# Refining a minibinder against a metaxin domain

The target is a metaxin glutathione S-transferase domain-containing protein from Protostomia.

Target sequence: MSSEGKVPFIHVGAFLVSELDPIIAFVNAKGFALTSHLSDIERSEMRAYMAMIDNILVNAELYLAWLDETVSSEVTRPRYGCPYPWPLNWILPLRKQSEVRARLSSNGWKDKNMKQVCEEVRICCQALSERLDQQQYFFGDKPTELDALVFGHLYTLITTELPVGQFADIIQQFSNLTNFCKHIEEEYFKD

Starting binder: GSRFRVEVLPGKSLDELEDRIEELKEELKGPDDFRVVNYFPAPDEDDPDELIYYALVRYRTDD

In silico complex, binder last:
Amino acid sequence: MSSEGKVPFIHVGAFLVSELDPIIAFVNAKGFALTSHLSDIERSEMRAYMAMIDNILVNAELYLAWLDETVSSEVTRPRYGCPYPWPLNWILPLRKQSEVRARLSSNGWKDKNMKQVCEEVRICCQALSERLDQQQYFFGDKPTELDALVFGHLYTLITTELPVGQFADIIQQFSNLTNFCKHIEEEYFKD
Amino acid sequence: GSRFRVEVLPGKSLDELEDRIEELKEELKGPDDFRVVNYFPAPDEDDPDELIYYALVRYRTDD
């Protein structure tokens, strides 16, 4: 269990790739079906969309959390350092920020501006919106790991209070994605 | 009507991925505004010493 005991509101700084497993585990504990009902073709497709999220949307989130000066200074560094005593509470966030800069530099994301990053987010949302179409879940009537992953990323971005709201604004332009998030919240996380 | 589509294609190698992209273009009979937006690799969950290559493609079709 996370130190906070709450699931839907993982901090942006704590929400990075290493924090996604708790969201998936929480969703599984609420009774989501795993991928056992999918054909091999469907499972391959599920993995492709999950890889898109892990490689594009996660990089955008790292950029927002660590490279955007407003978010990093006001939210990410304080929240990342919070569990540690002085002086680690300020040293460790700076080391992590340097690691994220290096990662994003190696894949060409460091030199993107926020407008370019937002375009990457919009394209990912468009891919997800088209795959979901008018279905209740990405692969029909039962949720899969993709549903949990998409919910965790999009719901967190929509509901987390950040000084920079471009990602939430983009996601909300896709009505079926916001309805998807609302449906999962009401069905599995109400109360 | 005309509809904008986005999808993700997998391949076990870059050559296989390019073949799948060309097959998609042939199935769509030369779609309008076809673009590969991103290429990205990821570890194969069934064989973690290997990579799967993905392409995020965008194009328009006549619905």

All structures here are models, and each gain, loss or tie in binding is computed rather than measured.

## Round 1

Val6→Met with Asn38→Ala is predicted to bind about as well as the starting design, which remains the baseline. On the binder's first strand, Met6 takes over valine's contacts with target Gln126 and Ala127. On the second, the smaller Ala38 only grazes target Ile56. Binder Pro41 gains a backbone hydrogen bond to target Asn55 while binder Leu56 leaves target Ile123, so gains and losses may cancel.

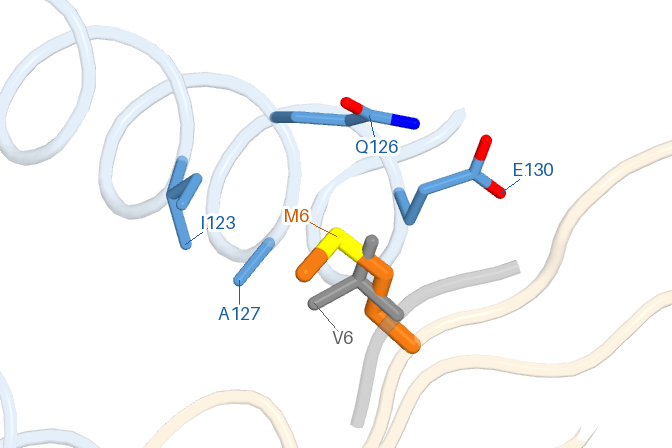
Val6→Met near target Gln126 and Ala127, with the old side chain gray, the new one orange and target residues blue. These views use one predicted model apiece and draw its polar contacts as dashes; only those that persist from model to model count as bonds in the text.

## Round 2

Leu56→Ile, on the binder's third strand, makes no appreciable difference in silico and is not kept. Isoleucine retains target Met52 but gives up Ile123, and binder Asn38 loses its packing against target Ile56. An equally large aliphatic side chain seems to be an adequate stand-in.

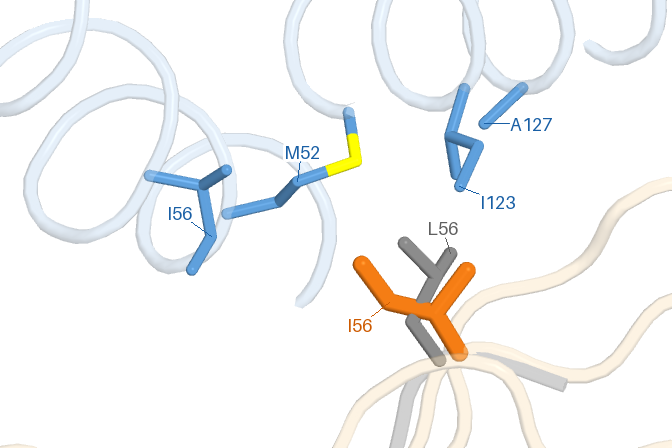
Leu56→Ile among target Met52, Ile56, Ile123 and Ala127.

## Round 3

Phe40→His with Leu56→His is expected to hurt, and the baseline stands. Binder Phe40, on the second strand, lies across target Ala51, Met52, Asn55 and Ile56, while Leu56 meets Met52 and Ile123. The variant cannot be placed reliably. Polar imidazoles probably suit this greasy helical surface poorly, though the two effects cannot be separated.

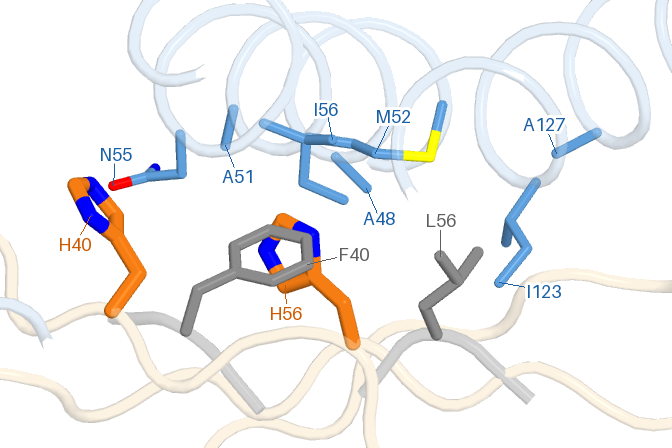
Phe40→His and Leu56→His facing target Ala51, Met52, Asn55, Ile56 and Ile123.

## Round 4

Arg58→Ser leaves predicted binding essentially unchanged and is not adopted. This third-strand arginine only brushes target Glu119 and Ile123, and serine makes no lasting contact. Despite the nearby acid, the positive charge appears to contribute little.

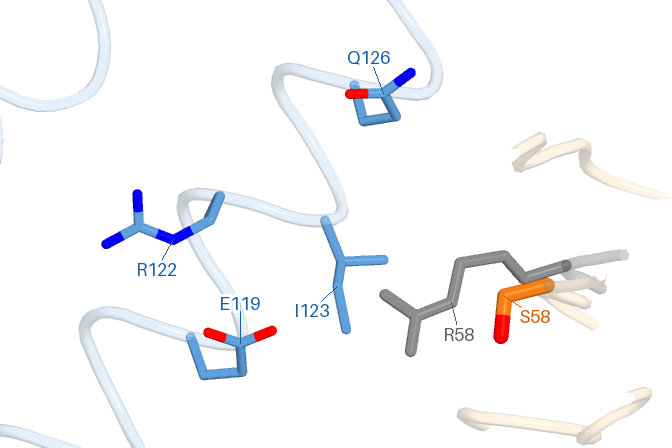
Arg58→Ser near target Glu119, Arg122, Ile123 and Gln126.

## Round 5

The variant carrying Glu7→Asn and Tyr54→Leu underperforms in silico and is dropped. Binder Glu7 has only a glancing contact with target Tyr49, whereas Tyr54, on the third strand, covers target Ala48 and Ala51. Alanines leave room for a broad ring to lie against a helix, so losing the tyrosine is the likelier cause, but the variant's placement is too uncertain to confirm this.

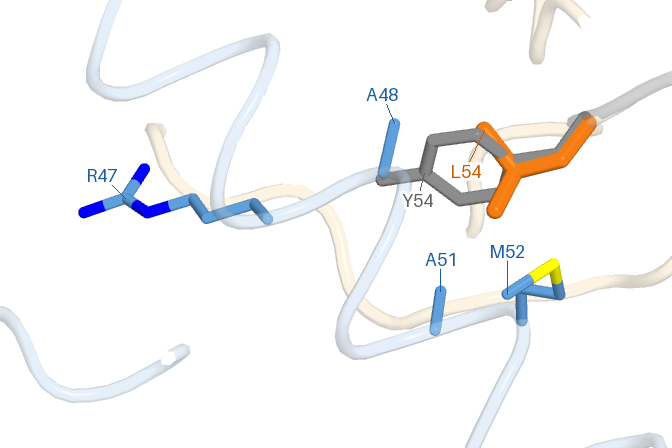
Tyr54→Leu, overlaid on the earlier design's pose, beside target Arg47, Ala48, Ala51 and Met52.

## Round 6

Pro10→Thr with Asn38→His is expected neither to help nor to hurt, so the baseline stays. Binder Thr10 skims target Ser44, as proline does, and also Ala48. His38 keeps the contact with target Ile56 and reaches Glu120, to which it hydrogen bonds. The new bond brings no net benefit, perhaps because it merely replaces bonds to water.

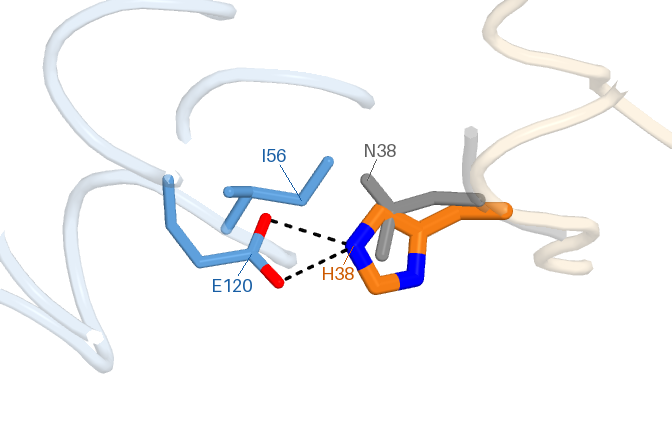
Asn38→His with target Ile56 and Glu120.

## Round 7

Asp46→Glu, in a binder loop, performs on a par with the baseline in silico and is set aside. Aspartate forms a salt bridge with target Arg47, which the longer glutamate hardly contacts. The bridge seems dispensable, possibly because binder Glu45 pairs with the same arginine.

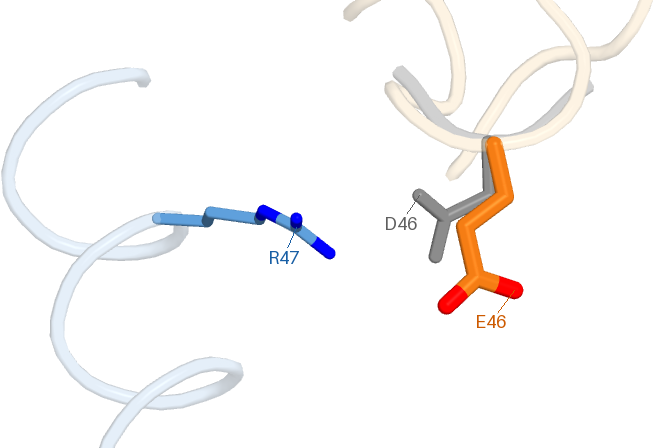
Asp46→Glu beside target Arg47.

## Round 8

With Val8→Ile, the binder is predicted to bind more tightly, and this becomes the baseline. The first-strand residue still sits against target Ala48, Tyr49 and Met52, and binder Pro41 gains a backbone hydrogen bond to target Asn55. Isoleucine preserves the β-branching that suits a strand, and its extra carbon probably fills this hydrophobic site more completely.

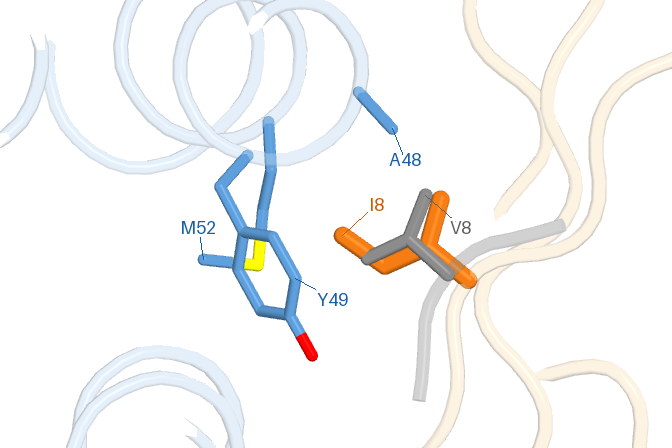
Val8→Ile against target Ala48, Tyr49 and Met52.

## Round 9

Leu56→Val is expected to hurt and is not kept. Binder Leu56 rests against target Met52 and Ile123, but valine makes only faint contact with target Ile56 and Ile123, and the bond from binder Pro41 to target Asn55 disappears. Since isoleucine is tolerated here, the trouble is probably reach rather than branching.

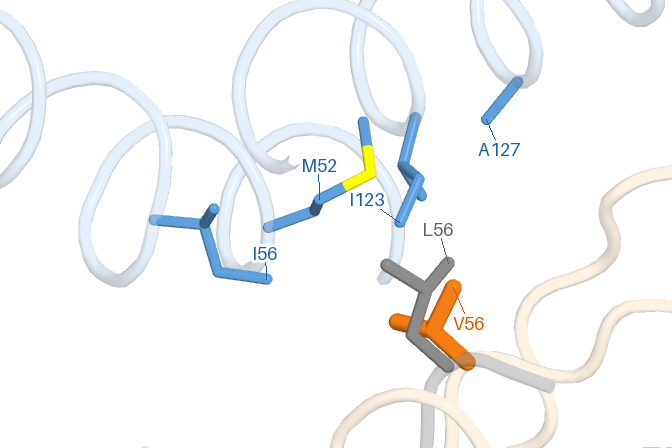
Leu56→Val among target Met52, Ile56, Ile123 and Ala127.

## Round 10

Combining Val6→Leu and Phe40→Tyr gives a design predicted to bind much more weakly, with no dependable binding mode, and it is discarded. In the baseline, binder Val6 contacts target Ile123, Gln126 and Ala127, and its backbone hydrogen bonds to Glu130. Leucine may fit there badly, or tyrosine's hydroxyl may find no room or partner in the hydrophobic site of binder Phe40.

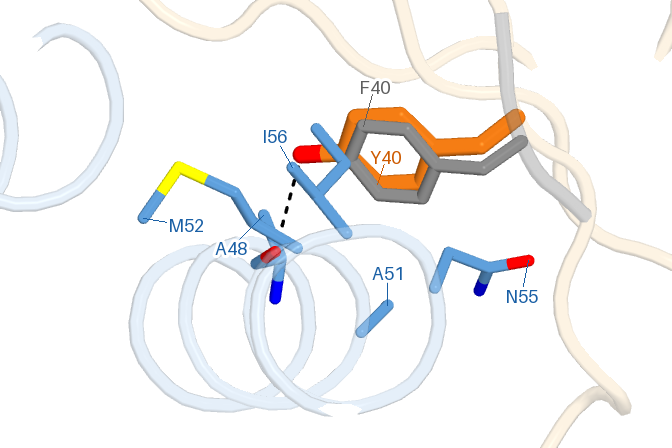
Phe40→Tyr facing target Ala48, Ala51, Met52, Asn55 and Ile56.

## Round 11

Val6→Met, now paired with Pro10→Gln, outperforms the baseline in silico, and both are carried forward. Where proline has no stable contact, binder Gln10 hydrogen bonds to target Ser44, including its backbone. Met6 keeps target Gln126 and Ala127 but loses Ile123 and the bond to Glu130. Binder Leu56 also leaves Ile123, and binder Phe4 loses a backbone bond to Gln126. Glutamine's long, polar side chain is a plausible source of the gain, but it is not tested alone.

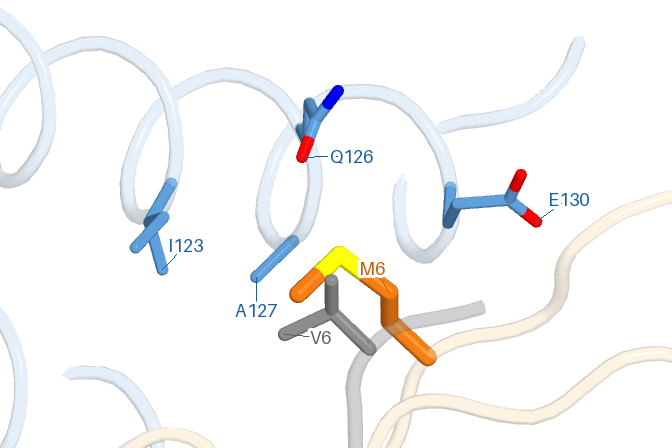
Val6→Met beside target Ile123, Gln126, Ala127 and Glu130.

## Round 12

Phe40→Leu on its own is expected to hurt severely and is rejected. The model no longer settles on a reliable complex. Leucine is hydrophobic too, so greasiness is evidently insufficient: the binder probably needs the broad, flat phenyl ring to span target Ala51, Met52, Asn55 and Ile56.

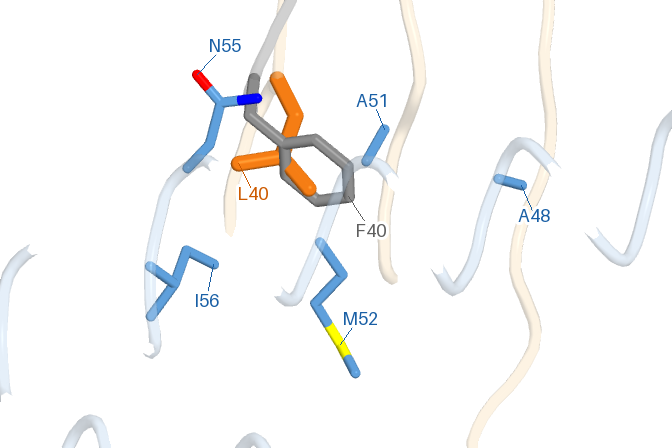
Phe40→Leu, overlaid on the earlier design's pose, near target Ala51, Met52, Asn55 and Ile56.

## Round 13

Glu45→Gln with Leu56→Phe underperforms by a wide margin in silico, and the baseline holds. In the binder's loop, Gln45 trades a salt bridge and packing with target Arg47 for a hydrogen bond. Binder Phe56 leaves target Ala127 and contacts Ala48, Tyr49 and Met52, the site used by binder Ile8. Ile8 in turn loses Met52, binder Met6 loses target Gln126, and binder Asn38 loses target Ile56, although binder Arg58 gains a salt bridge to target Glu130. The ring appears to crowd its neighbors, but the lost charge may matter too.

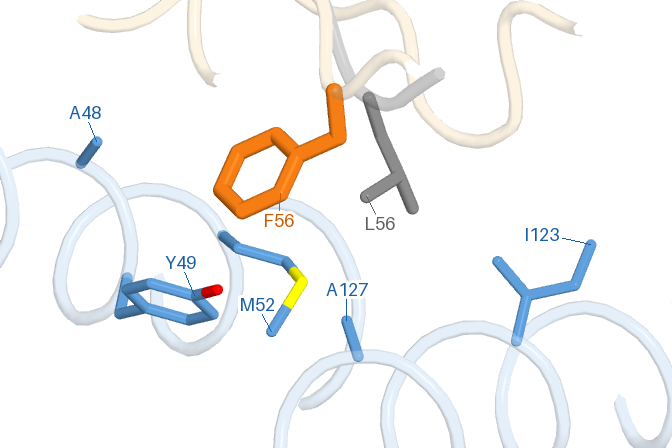
Leu56→Phe among target Ala48, Tyr49, Met52, Ile123 and Ala127.

## Round 14

Arg3→Ser with Phe40→His is predicted to bind far more weakly and is abandoned. Serine cannot reproduce the salt bridge from binder Arg3, on the first strand, to target Glu130, and histidine is smaller and more polar than phenylalanine. No trustworthy complex emerges. Given round 12, losing Phe40 could be explanation enough, leaving the arginine's value unknown.

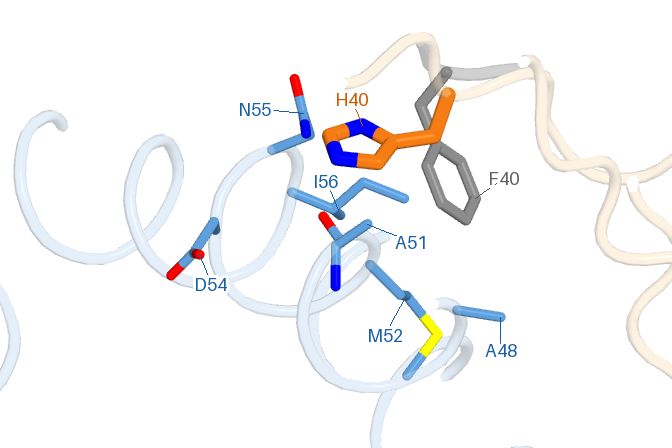
Phe40→His, overlaid on the earlier design's pose, near target Ala51, Met52, Asn55 and Ile56.

## Round 15

Phe4→Leu with Arg60→Phe is expected to help, and the pair joins the baseline. Binder residue 4, on the first strand, goes from grazing target Glu130 to grazing both Gln126 and Glu130. Residue 60, on the third, has no persistent target contact in either form. The contacts do not explain this gain.

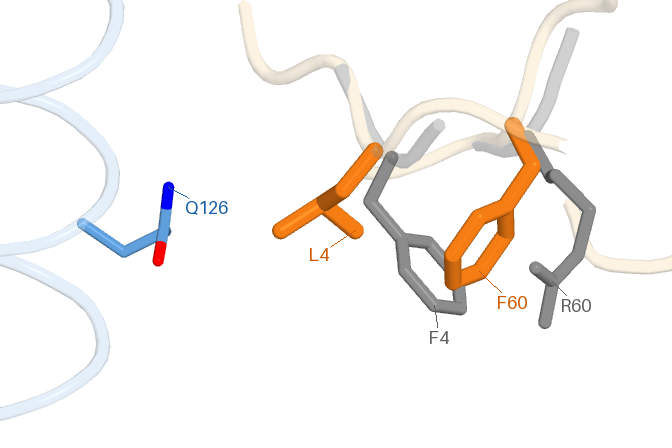
Phe4→Leu and Arg60→Phe, shown with target Gln126.

## Round 16

Gly11→Ala with Pro41→Thr outperforms in silico and becomes the new baseline. Neither glycine nor alanine at binder position 11 engages the target consistently, and Thr41 keeps proline's backbone bond to target Asn55. Binder Gln10 regains its bond to the backbone of target Ser44, which had lapsed in the preceding model. Alanine may steady the end of the first strand, and threonine may suit the second better than proline, but neither is tested separately.

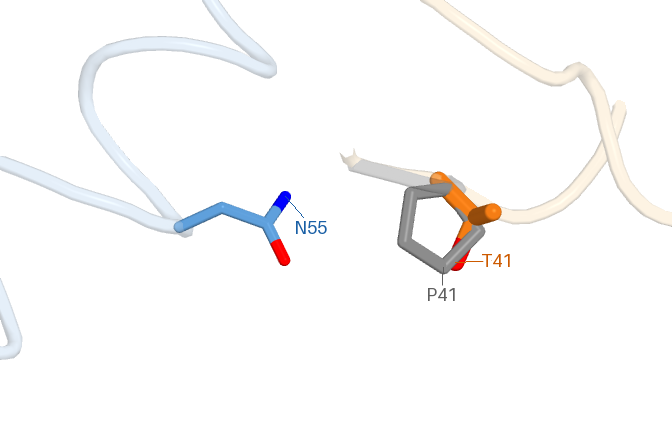
Pro41→Thr beside target Asn55.

## Round 17

Met6→Trp with Tyr54→Glu is expected to hurt badly and is not retained. The variant has no convincing placement on the target. A rigid indole may be too bulky where binder Met6 lies against target Gln126 and Ala127, while glutamate replaces the aromatic cover over target Ala48 and Ala51 with a charge. Either could be responsible.

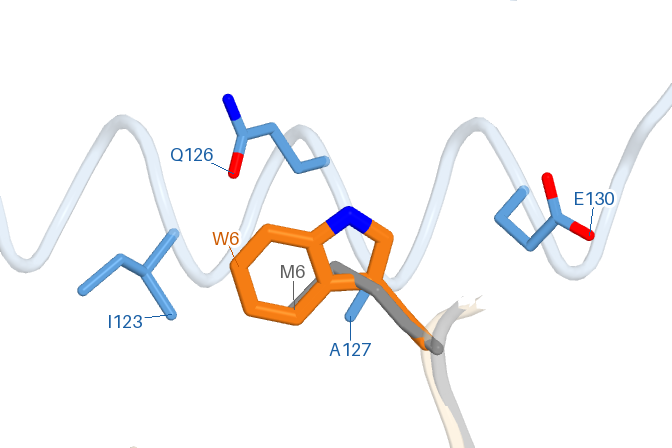
Met6→Trp, overlaid on the earlier design's pose, near target Ile123, Gln126, Ala127 and Glu130.

## Round 18

Arg3→Tyr with Phe40→Leu falls far below the baseline in silico and is dropped. Binder Arg3 now pairs with target Asp133, a salt bridge that tyrosine cannot make, and the variant's position on the target is unresolved. Phe40→Leu alone already causes a large predicted loss, so this says little about position 3.

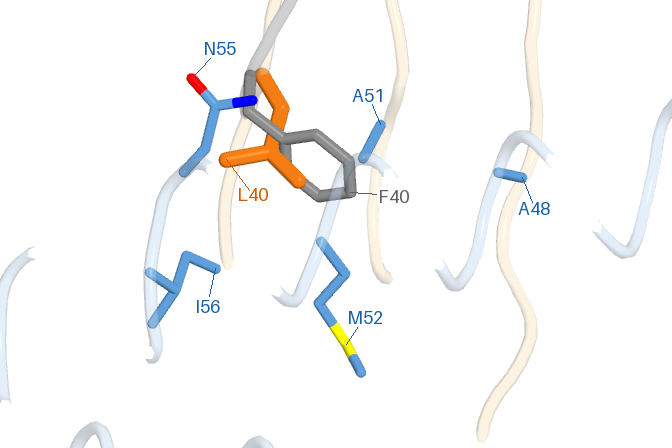
Phe40→Leu, overlaid on the earlier design's pose, facing target Ala48, Ala51, Met52, Asn55 and Ile56.

## The final design

The best design is the baseline from round 16, carrying Phe4→Leu, Val6→Met, Val8→Ile, Pro10→Gln, Gly11→Ala, Pro41→Thr and Arg60→Phe. It is predicted to bind far more tightly than the starting design, and its interface is modelled with confidence.

Final binder: GSRLRMEILQAKSLDELEDRIEELKEELKGPDDFRVVNYFTAPDEDDPDELIYYALVRYFTDD

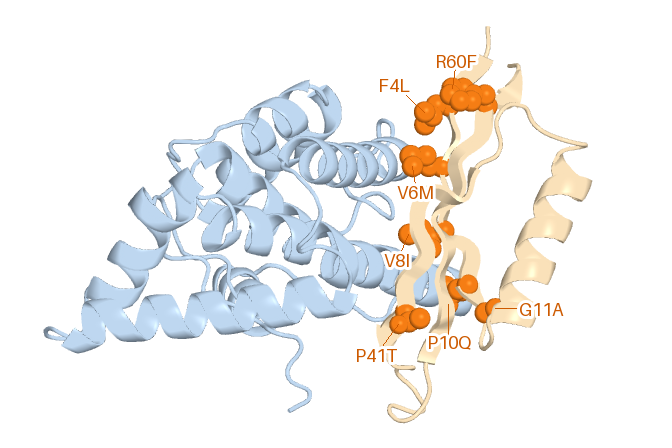
The final complex, with the target pale blue, the binder pale orange and side chains that differ from the start as orange spheres.

## What the target wants

The predictions favor a hydrophobic strand face laid across the target's helices. The clearest preferences come from single substitutions in the binder: phenylalanine at 40 over target Ala51, Met52, Asn55 and Ile56; isoleucine at 8 against Ala48, Tyr49 and Met52; and leucine or isoleucine at 56, where the final leucine contacts target Ala127. Binder Val37 covers target Ile123. Paired substitutions support, less firmly, tyrosine at 54 over target Ala48 and Ala51, and methionine or valine at 6 against Gln126 and Ala127.

Around this core, the favored model has complementary polar groups. Binder Gln10 hydrogen bonds to target Ser44, Asn38 to Glu120, and the backbone of Thr41 to Asn55. Binder Arg3, Arg5 and Glu45 form salt bridges with target Asp133, Glu130 and Arg47, respectively, though none is tested alone. Binder positions 38, 46 and 58 tolerate the changes tried.

Above all, the predictions argue against replacing binder Phe40, since every variant lacking it fares worse. They also disfavor shortening residue 56 to valine and, with less certainty, putting aromatic rings at 6 or 56 or removing the ring at 54.